Fitting a minibinder to a DUF6596 domain

How do you cover a surface where oily and charged groups sit side by side? Burying a hydrocarbon side chain is usually favorable, while burying a charge without a partner is costly. That is the problem posed by this largely helical site on a DUF6596 domain-containing protein from Actinomycetes.

Here is the target: ARVAAGADGELVPLEEQDRTRWDTGEITEGTRLLETALRRRQPGPYQVQAAIAACHATAARPADTDWAQIAGLYGELRKFVPSAVVELNRAVAVGMADGPLAGLALLDELDLAGYHLLPATRADFLRRLGRTAEAAEWYAKARDLAPTDAERAYLTRRISEVVSVPGEPVRRSGEPRSPEERP

And here is the starting binder, 70 residues long: MSSSSSEEEWEEFARRRPELYRRLLRRMAELAAALLESDSEEEAEELAEELQEVSKYIIMYMMGLPPLLR

Predicted structure:
Amino acid sequence: ARVAAGADGELVPLEEQDRTRWDTGEITEGTRLLETALRRRQPGPYQVQAAIAACHATAARPADTDWAQIAGLYGELRKFVPSAVVELNRAVAVGMADGPLAGLALLDELDLAGYHLLPATRADFLRRLGRTAEAAEWYAKARDLAPTDAERAYLTRRISEVVSVPGEPVRRSGEPRSPEERP
Amino acid sequence: MSSSSSEEEWEEFARRRPELYRRLLRRMAELAAALLESDSEEEAEELAEELQEVSKYIIMYMMGLPPLLR
């Protein structure tokens, strides 16, 4: 996406945001938190959660986020806190670190029926791969489950954006139909 | 505030997206620090749950979805 952030209200893709807008105090505090968490030899679940927070906070800009480290930390966290949120967050981190196909493979292993962020995440990885017809179908599934009007409006806009990009035509809601390159 | 149509909410989210991300990061750092300093198991559980909720909003932000922050 090539939209710019700013006063006109357009969305800005995370990797294109100007890093000079980051609060230096937040980065410094995040660095201290990361150092504290990493000194622990046997981190418990709370220390792992703090380390994840520090990874986000120490990135000078969103594009600098260490997703590989975050993915590993979610791998540790799931041993203490086996929950839908932890599993989804891990899949996102893997997808950001290793690419959308890797993320999709992990999402395919999750059984989070009714959780709208799962199909939304799947749709986003498909969009990043250029599989826009499939992305539109999964955005629509996420919209059907979304709890707020704001989320539904955003997902409707995402559907419109992906169907206007050259790719496979949008079909009825459902499973992907083509034998595509899944890992 | 004008009527709360979903399009108006989307436009507000888009306009505030970089600020919302910075607020999420600040909140994460605050919760993490409080969590590490907590002496109460009950307080630690509450802080950990809140930290997981903020982490969810970070994921929503990265996926381009509006966070449910007020």

The structures are predictions, and every change in binding comes from a computational model's assessment of them, with nothing measured. Each mutant carries one swap in the binder and is compared with the reference, meaning the best design so far.

1. We begin with L35->W in the binder's first helix, where the leucine rests against target Y46. By the model, this mutant is far less likely to bind. It has no reliable predicted placement, so we cannot inspect the tryptophan's contacts. Perhaps the double ring is too bulky for a space that accommodates leucine. We keep L35.

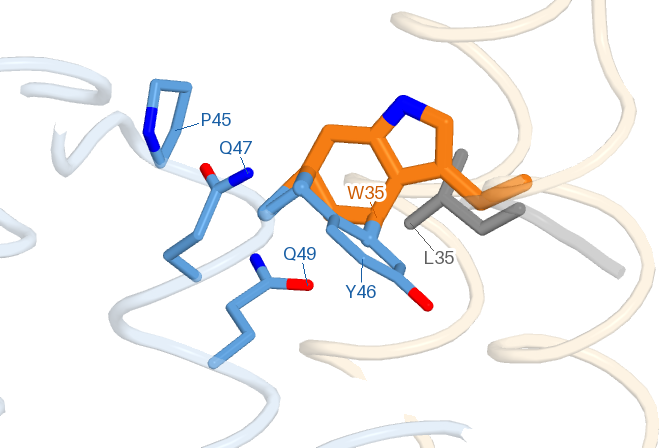
L35->W beside target P45, Y46, Q47 and Q49, with the old side chain in gray, the new one in orange and target residues in blue. Throughout, dashed lines are the polar contacts of just the one model drawn; some don't hold up in repeat predictions, and the text doesn't count them.

2. A48->L is in the second helix. The alanine also lies against target Y46, and its backbone hydrogen-bonds to target Q49. The model rates the mutant less likely to bind, and again cannot place it with confidence. A backbone hydrogen bond requires a close approach, which a longer side chain may obstruct. Alanine stays.

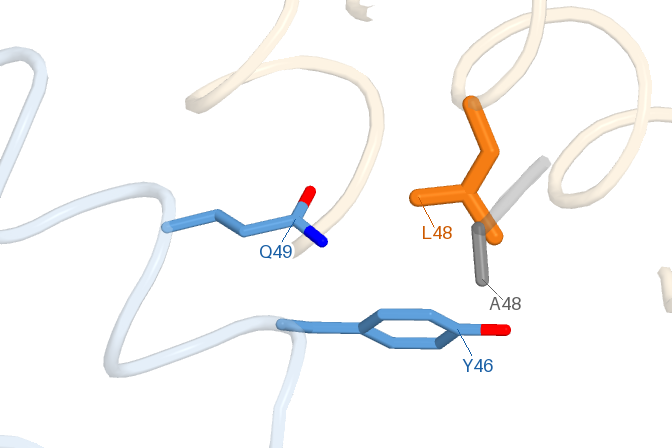
A48->L with target Y46 and Q49.

3. L65->Y takes us to the loop after the second helix, where the leucine touches target L155. This mutant is far more likely to bind, by the model. Tyrosine keeps that contact and extends to target L117, A120, E151 and Y154. Its broad ring and polar tip plausibly suit this mixed patch, though there are changes elsewhere too, including a new hydrogen bond from binder E41 to target Y46. The mutant becomes the reference.

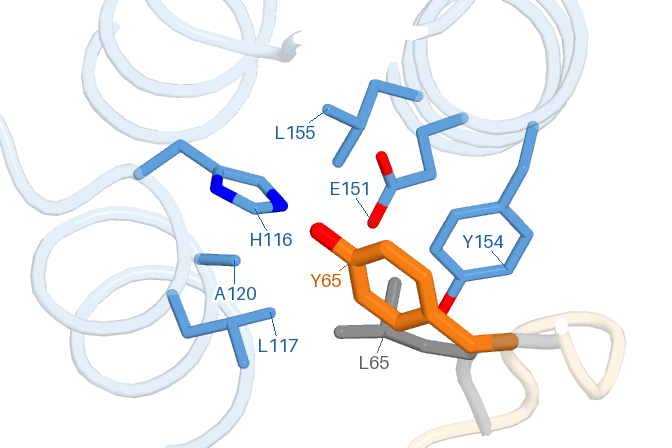
L65->Y among target L117, A120, E151, Y154 and L155.

4. Back in the second helix, Q52->L replaces a glutamine that hydrogen-bonds to target S83 and leans on target V85. The predicted chance of binding rises. Leucine gives up the hydrogen bond but sits against both V85 and V86 of the target. Covering these valines seems to be worth more than a polar bond that water could also supply. We carry L52 forward alongside Y65.

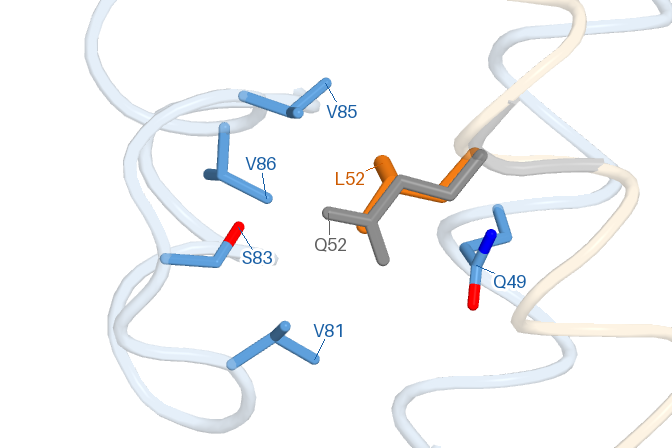
Q52->L near target S83, V85 and V86.

5. One turn along comes K56->F, at a lysine lying against target V85 and L117. The model finds the mutant about as likely to bind as the reference. Phenylalanine holds both contacts and adds target L88 and N89, while binder M63 loses touch with target T121. The hydrocarbon stem of lysine may already do the useful work here. K56 remains.

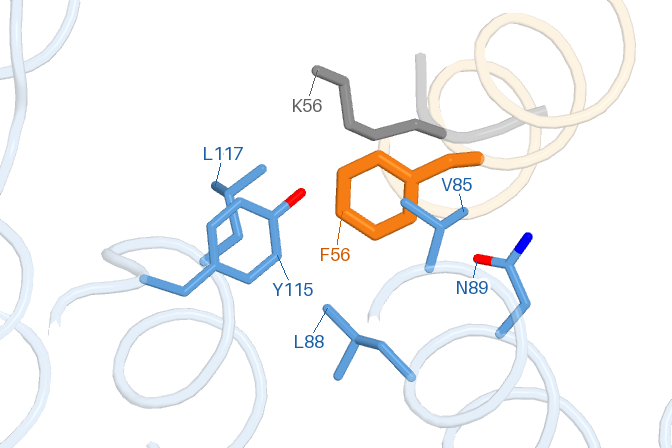
K56->F with target V85, L88, N89 and L117.

6. A32->G removes a methyl group from the first helix, where it meets target A50. The predicted likelihood of binding hardly moves. Glycine only grazes target L33 and A50, which suggests that this small contact contributes little. We stay with alanine.

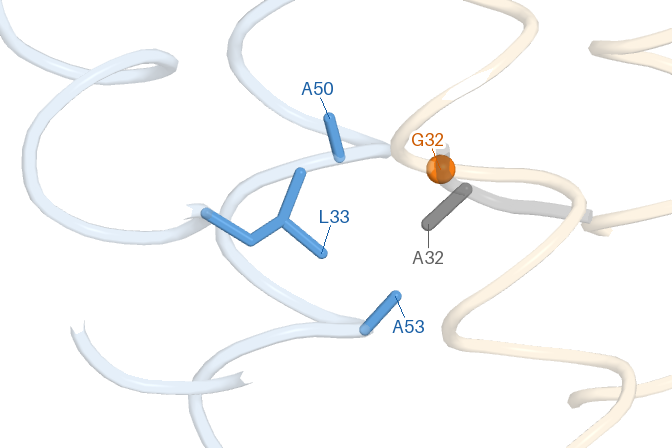
A32->G opposite target L33, A50 and A53.

7. M62->I sits near the end of the second helix, with the methionine against target P62 and W67. By the model, binding is neither more nor less likely. Isoleucine keeps target W67 and exchanges the proline for target M96. One nonpolar contact apparently substitutes for another, and the reference stands.

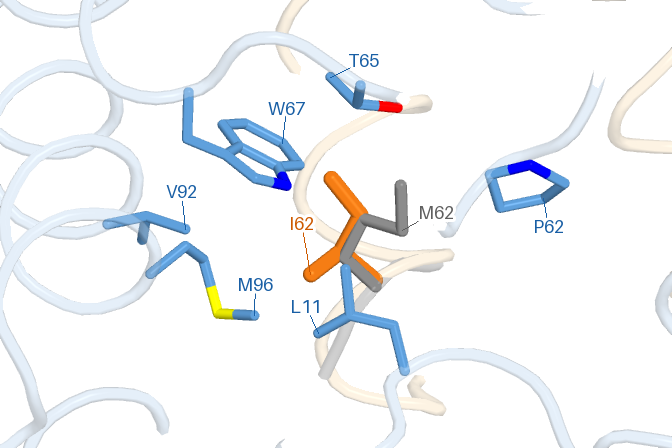
M62->I near target P62, W67 and M96.

8. With M28->F we return to the first helix, where methionine contacts target A53 and H56. The model sees essentially the same prospect of binding. The ring retains both neighbors and reaches target I52, but binder L52 slips away from target V86. Those changes may offset each other, or this position may simply matter little. We keep methionine.

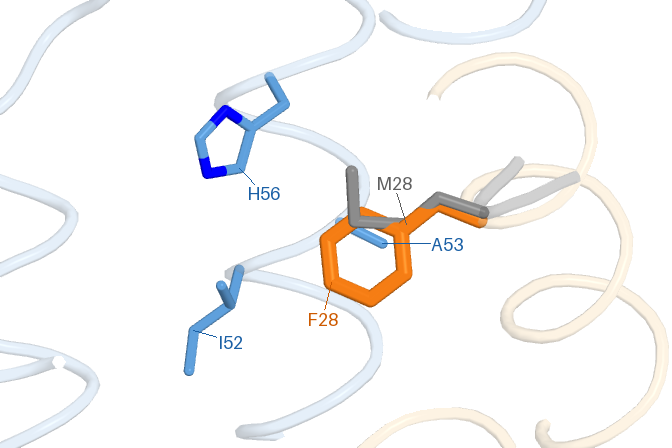
M28->F with target I52, A53 and H56.

9. L52->K revisits the binder leucine that covers target V85 and V86. Binding becomes far less likely, according to the model. Lysine merely brushes target Q49, the binder shifts, and its K56 and I59 lose their respective contacts with target V85 and N89. Leucine outperforms neutral glutamine here and lysine fares badly, so the likely difficulty is putting a charge against the valines. L52 stays.

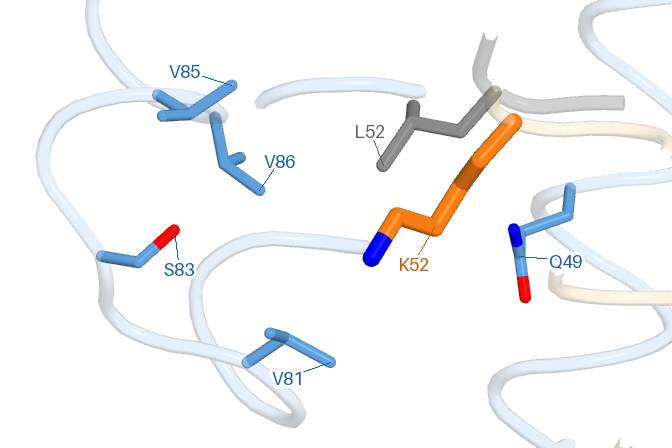
L52->K near target Q49, S83, V85 and V86.

10. G64->M adds a side chain at the start of the binder's loop, where glycine only skims target Y154 and R158. This mutant is less likely to bind, by the model. Methionine does settle against target Y154, but the binder moves and its Y65 loses target L117, A120 and Y154. The new side chain may crowd its neighbor out, or the loop may need a backbone shape that glycine adopts more easily. Glycine is retained.

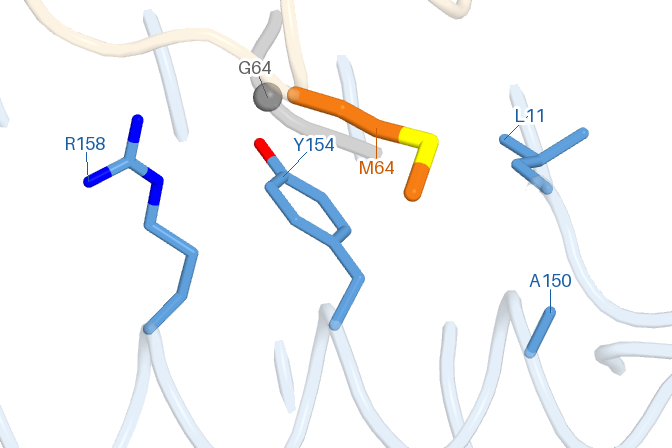
G64->M beside target Y154 and R158.

11. M28->T puts a short, polar residue in place of the methionine on target A53 and H56. The model's expectation of binding is about unchanged. Threonine touches only the alanine. With methionine, phenylalanine and threonine all faring alike, this position looks tolerant of both size and polarity. The reference is unchanged.

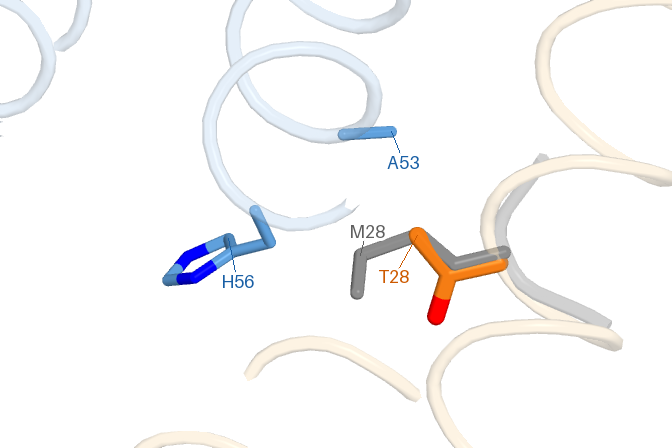
M28->T facing target A53 and H56.

12. E9->F lies early in the first helix, at a glutamate that scarcely reaches target A150. The mutant comes out about equally likely to bind in the model. Phenylalanine makes firmer contact with that alanine, but a lone methyl group probably offers a ring too little surface to matter. We keep E9.

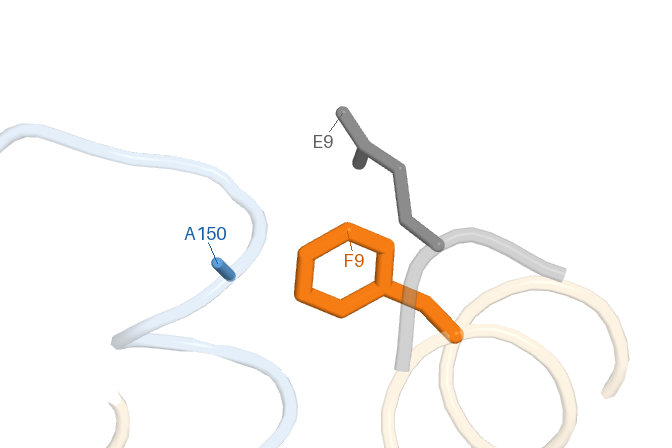
E9->F next to target A150.

13. M63->F changes the end of the second helix, where methionine touches target T121 and its backbone hydrogen-bonds to target Y154. By the model, this mutant is more likely to bind. The ring nestles among target V92, T121, D124 and F125, and the backbone bond switches to target R158. The binder also shifts, bringing its A14 and R17 onto the target's stretch from V12 to Q17 while giving up some contacts, including binder L52 with target V86. The ring plausibly fills its space better, although we cannot separate that from the repositioning. This is the new reference.

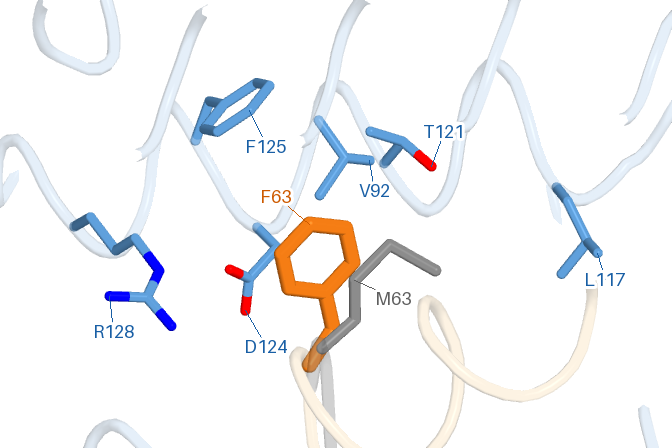
M63->F among target V92, T121, D124 and F125.

14. S6->G is near the binder's amino terminus, where serine has no consistent contact with the target. The model judges binding less likely. Glycine comes just within reach of target M96 and R128, and the binder shifts, with its A14 and R17 losing their hold on target V12, L14 and Q17. Glycine may loosen the first helix, but the local contacts do not explain the result. Serine stays.

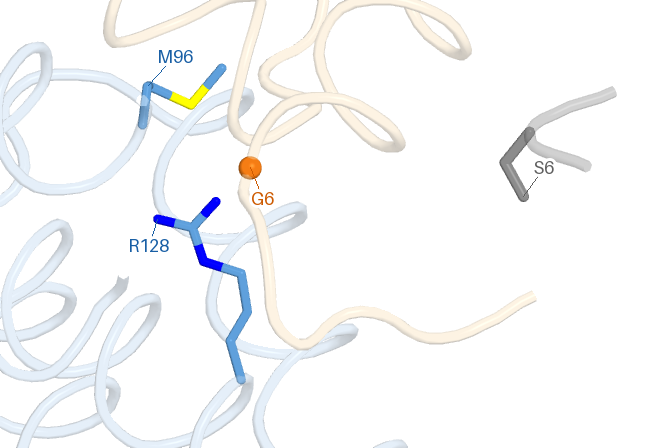
S6->G near target M96 and R128, with the old binder superimposed on the new pose.

15. M62->H replaces a methionine that now lies against target W67 and M96. The modelled likelihood of binding stays about level. Histidine touches target P62 and W67, so all the residues tried here keep the tryptophan. The binder shifts and loses the same A14 and R17 contacts as in the previous mutant, while regaining others, such as its L52 with target V86. That suggests the lost contacts are replaceable. We keep M62.

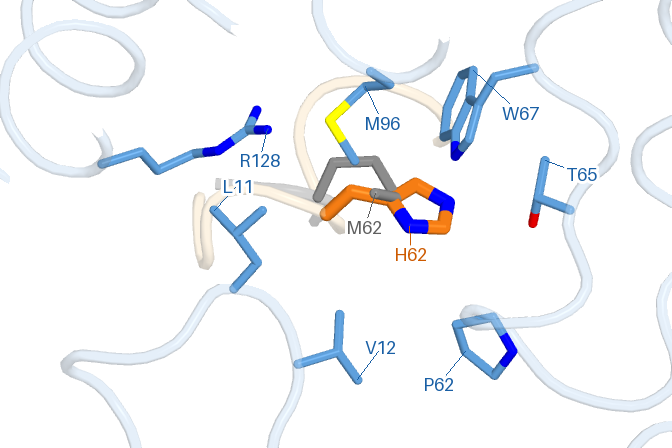
M62->H with target P62, W67 and M96.

The best design overall is mutant 13, which combines L65->Y, Q52->L and M63->F. By the model, it is far more likely to bind than the starting design, and its interface is predicted with confidence.

Its sequence is: MSSSSSEEEWEEFARRRPELYRRLLRRMAELAAALLESDSEEEAEELAEELLEVSKYIIMYMFGYPPLLR

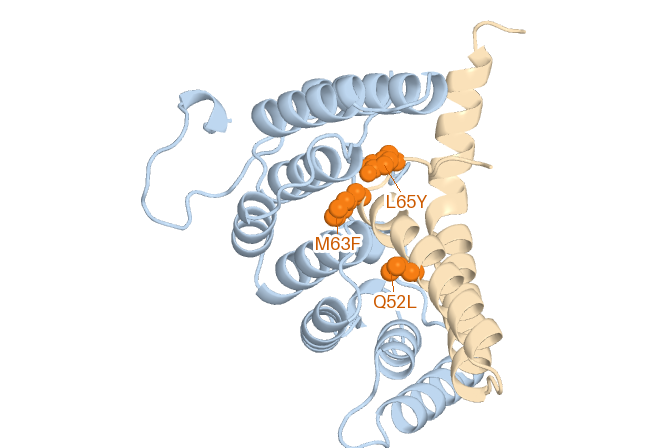
The whole final complex, with the target in pale blue, the binder in pale orange and the side chains that differ from the start as orange spheres.

So what does this target want? The predictions favor aromatic side chains where the binder's second helix runs into its loop: phenylalanine at 63 against target V92, T121 and F125, and tyrosine at 65, which ends up against target L117, A120 and R158. Between them they favor glycine at 64 over methionine. At binder position 52 they favor nonpolar leucine against target V85, and around target Y46 they favor keeping the modest side chains of binder L35 and A48.

Other contacts complete the modelled interface but go untested, including binder W10 on target Y154 and R157, binder I59 on target L88, N89 and V92, and salt bridges from binder R22 and R26 to target D18 and E26. Binder positions 9, 28, 32, 56 and 62 accept the alternatives tried without a predicted gain.

The predictions argue against extra bulk at binder positions 35, 48 and 64, lysine at 52 and glycine at 6. On this surface, a larger side chain is expected to help only where it fits without costing the binder more useful contacts nearby.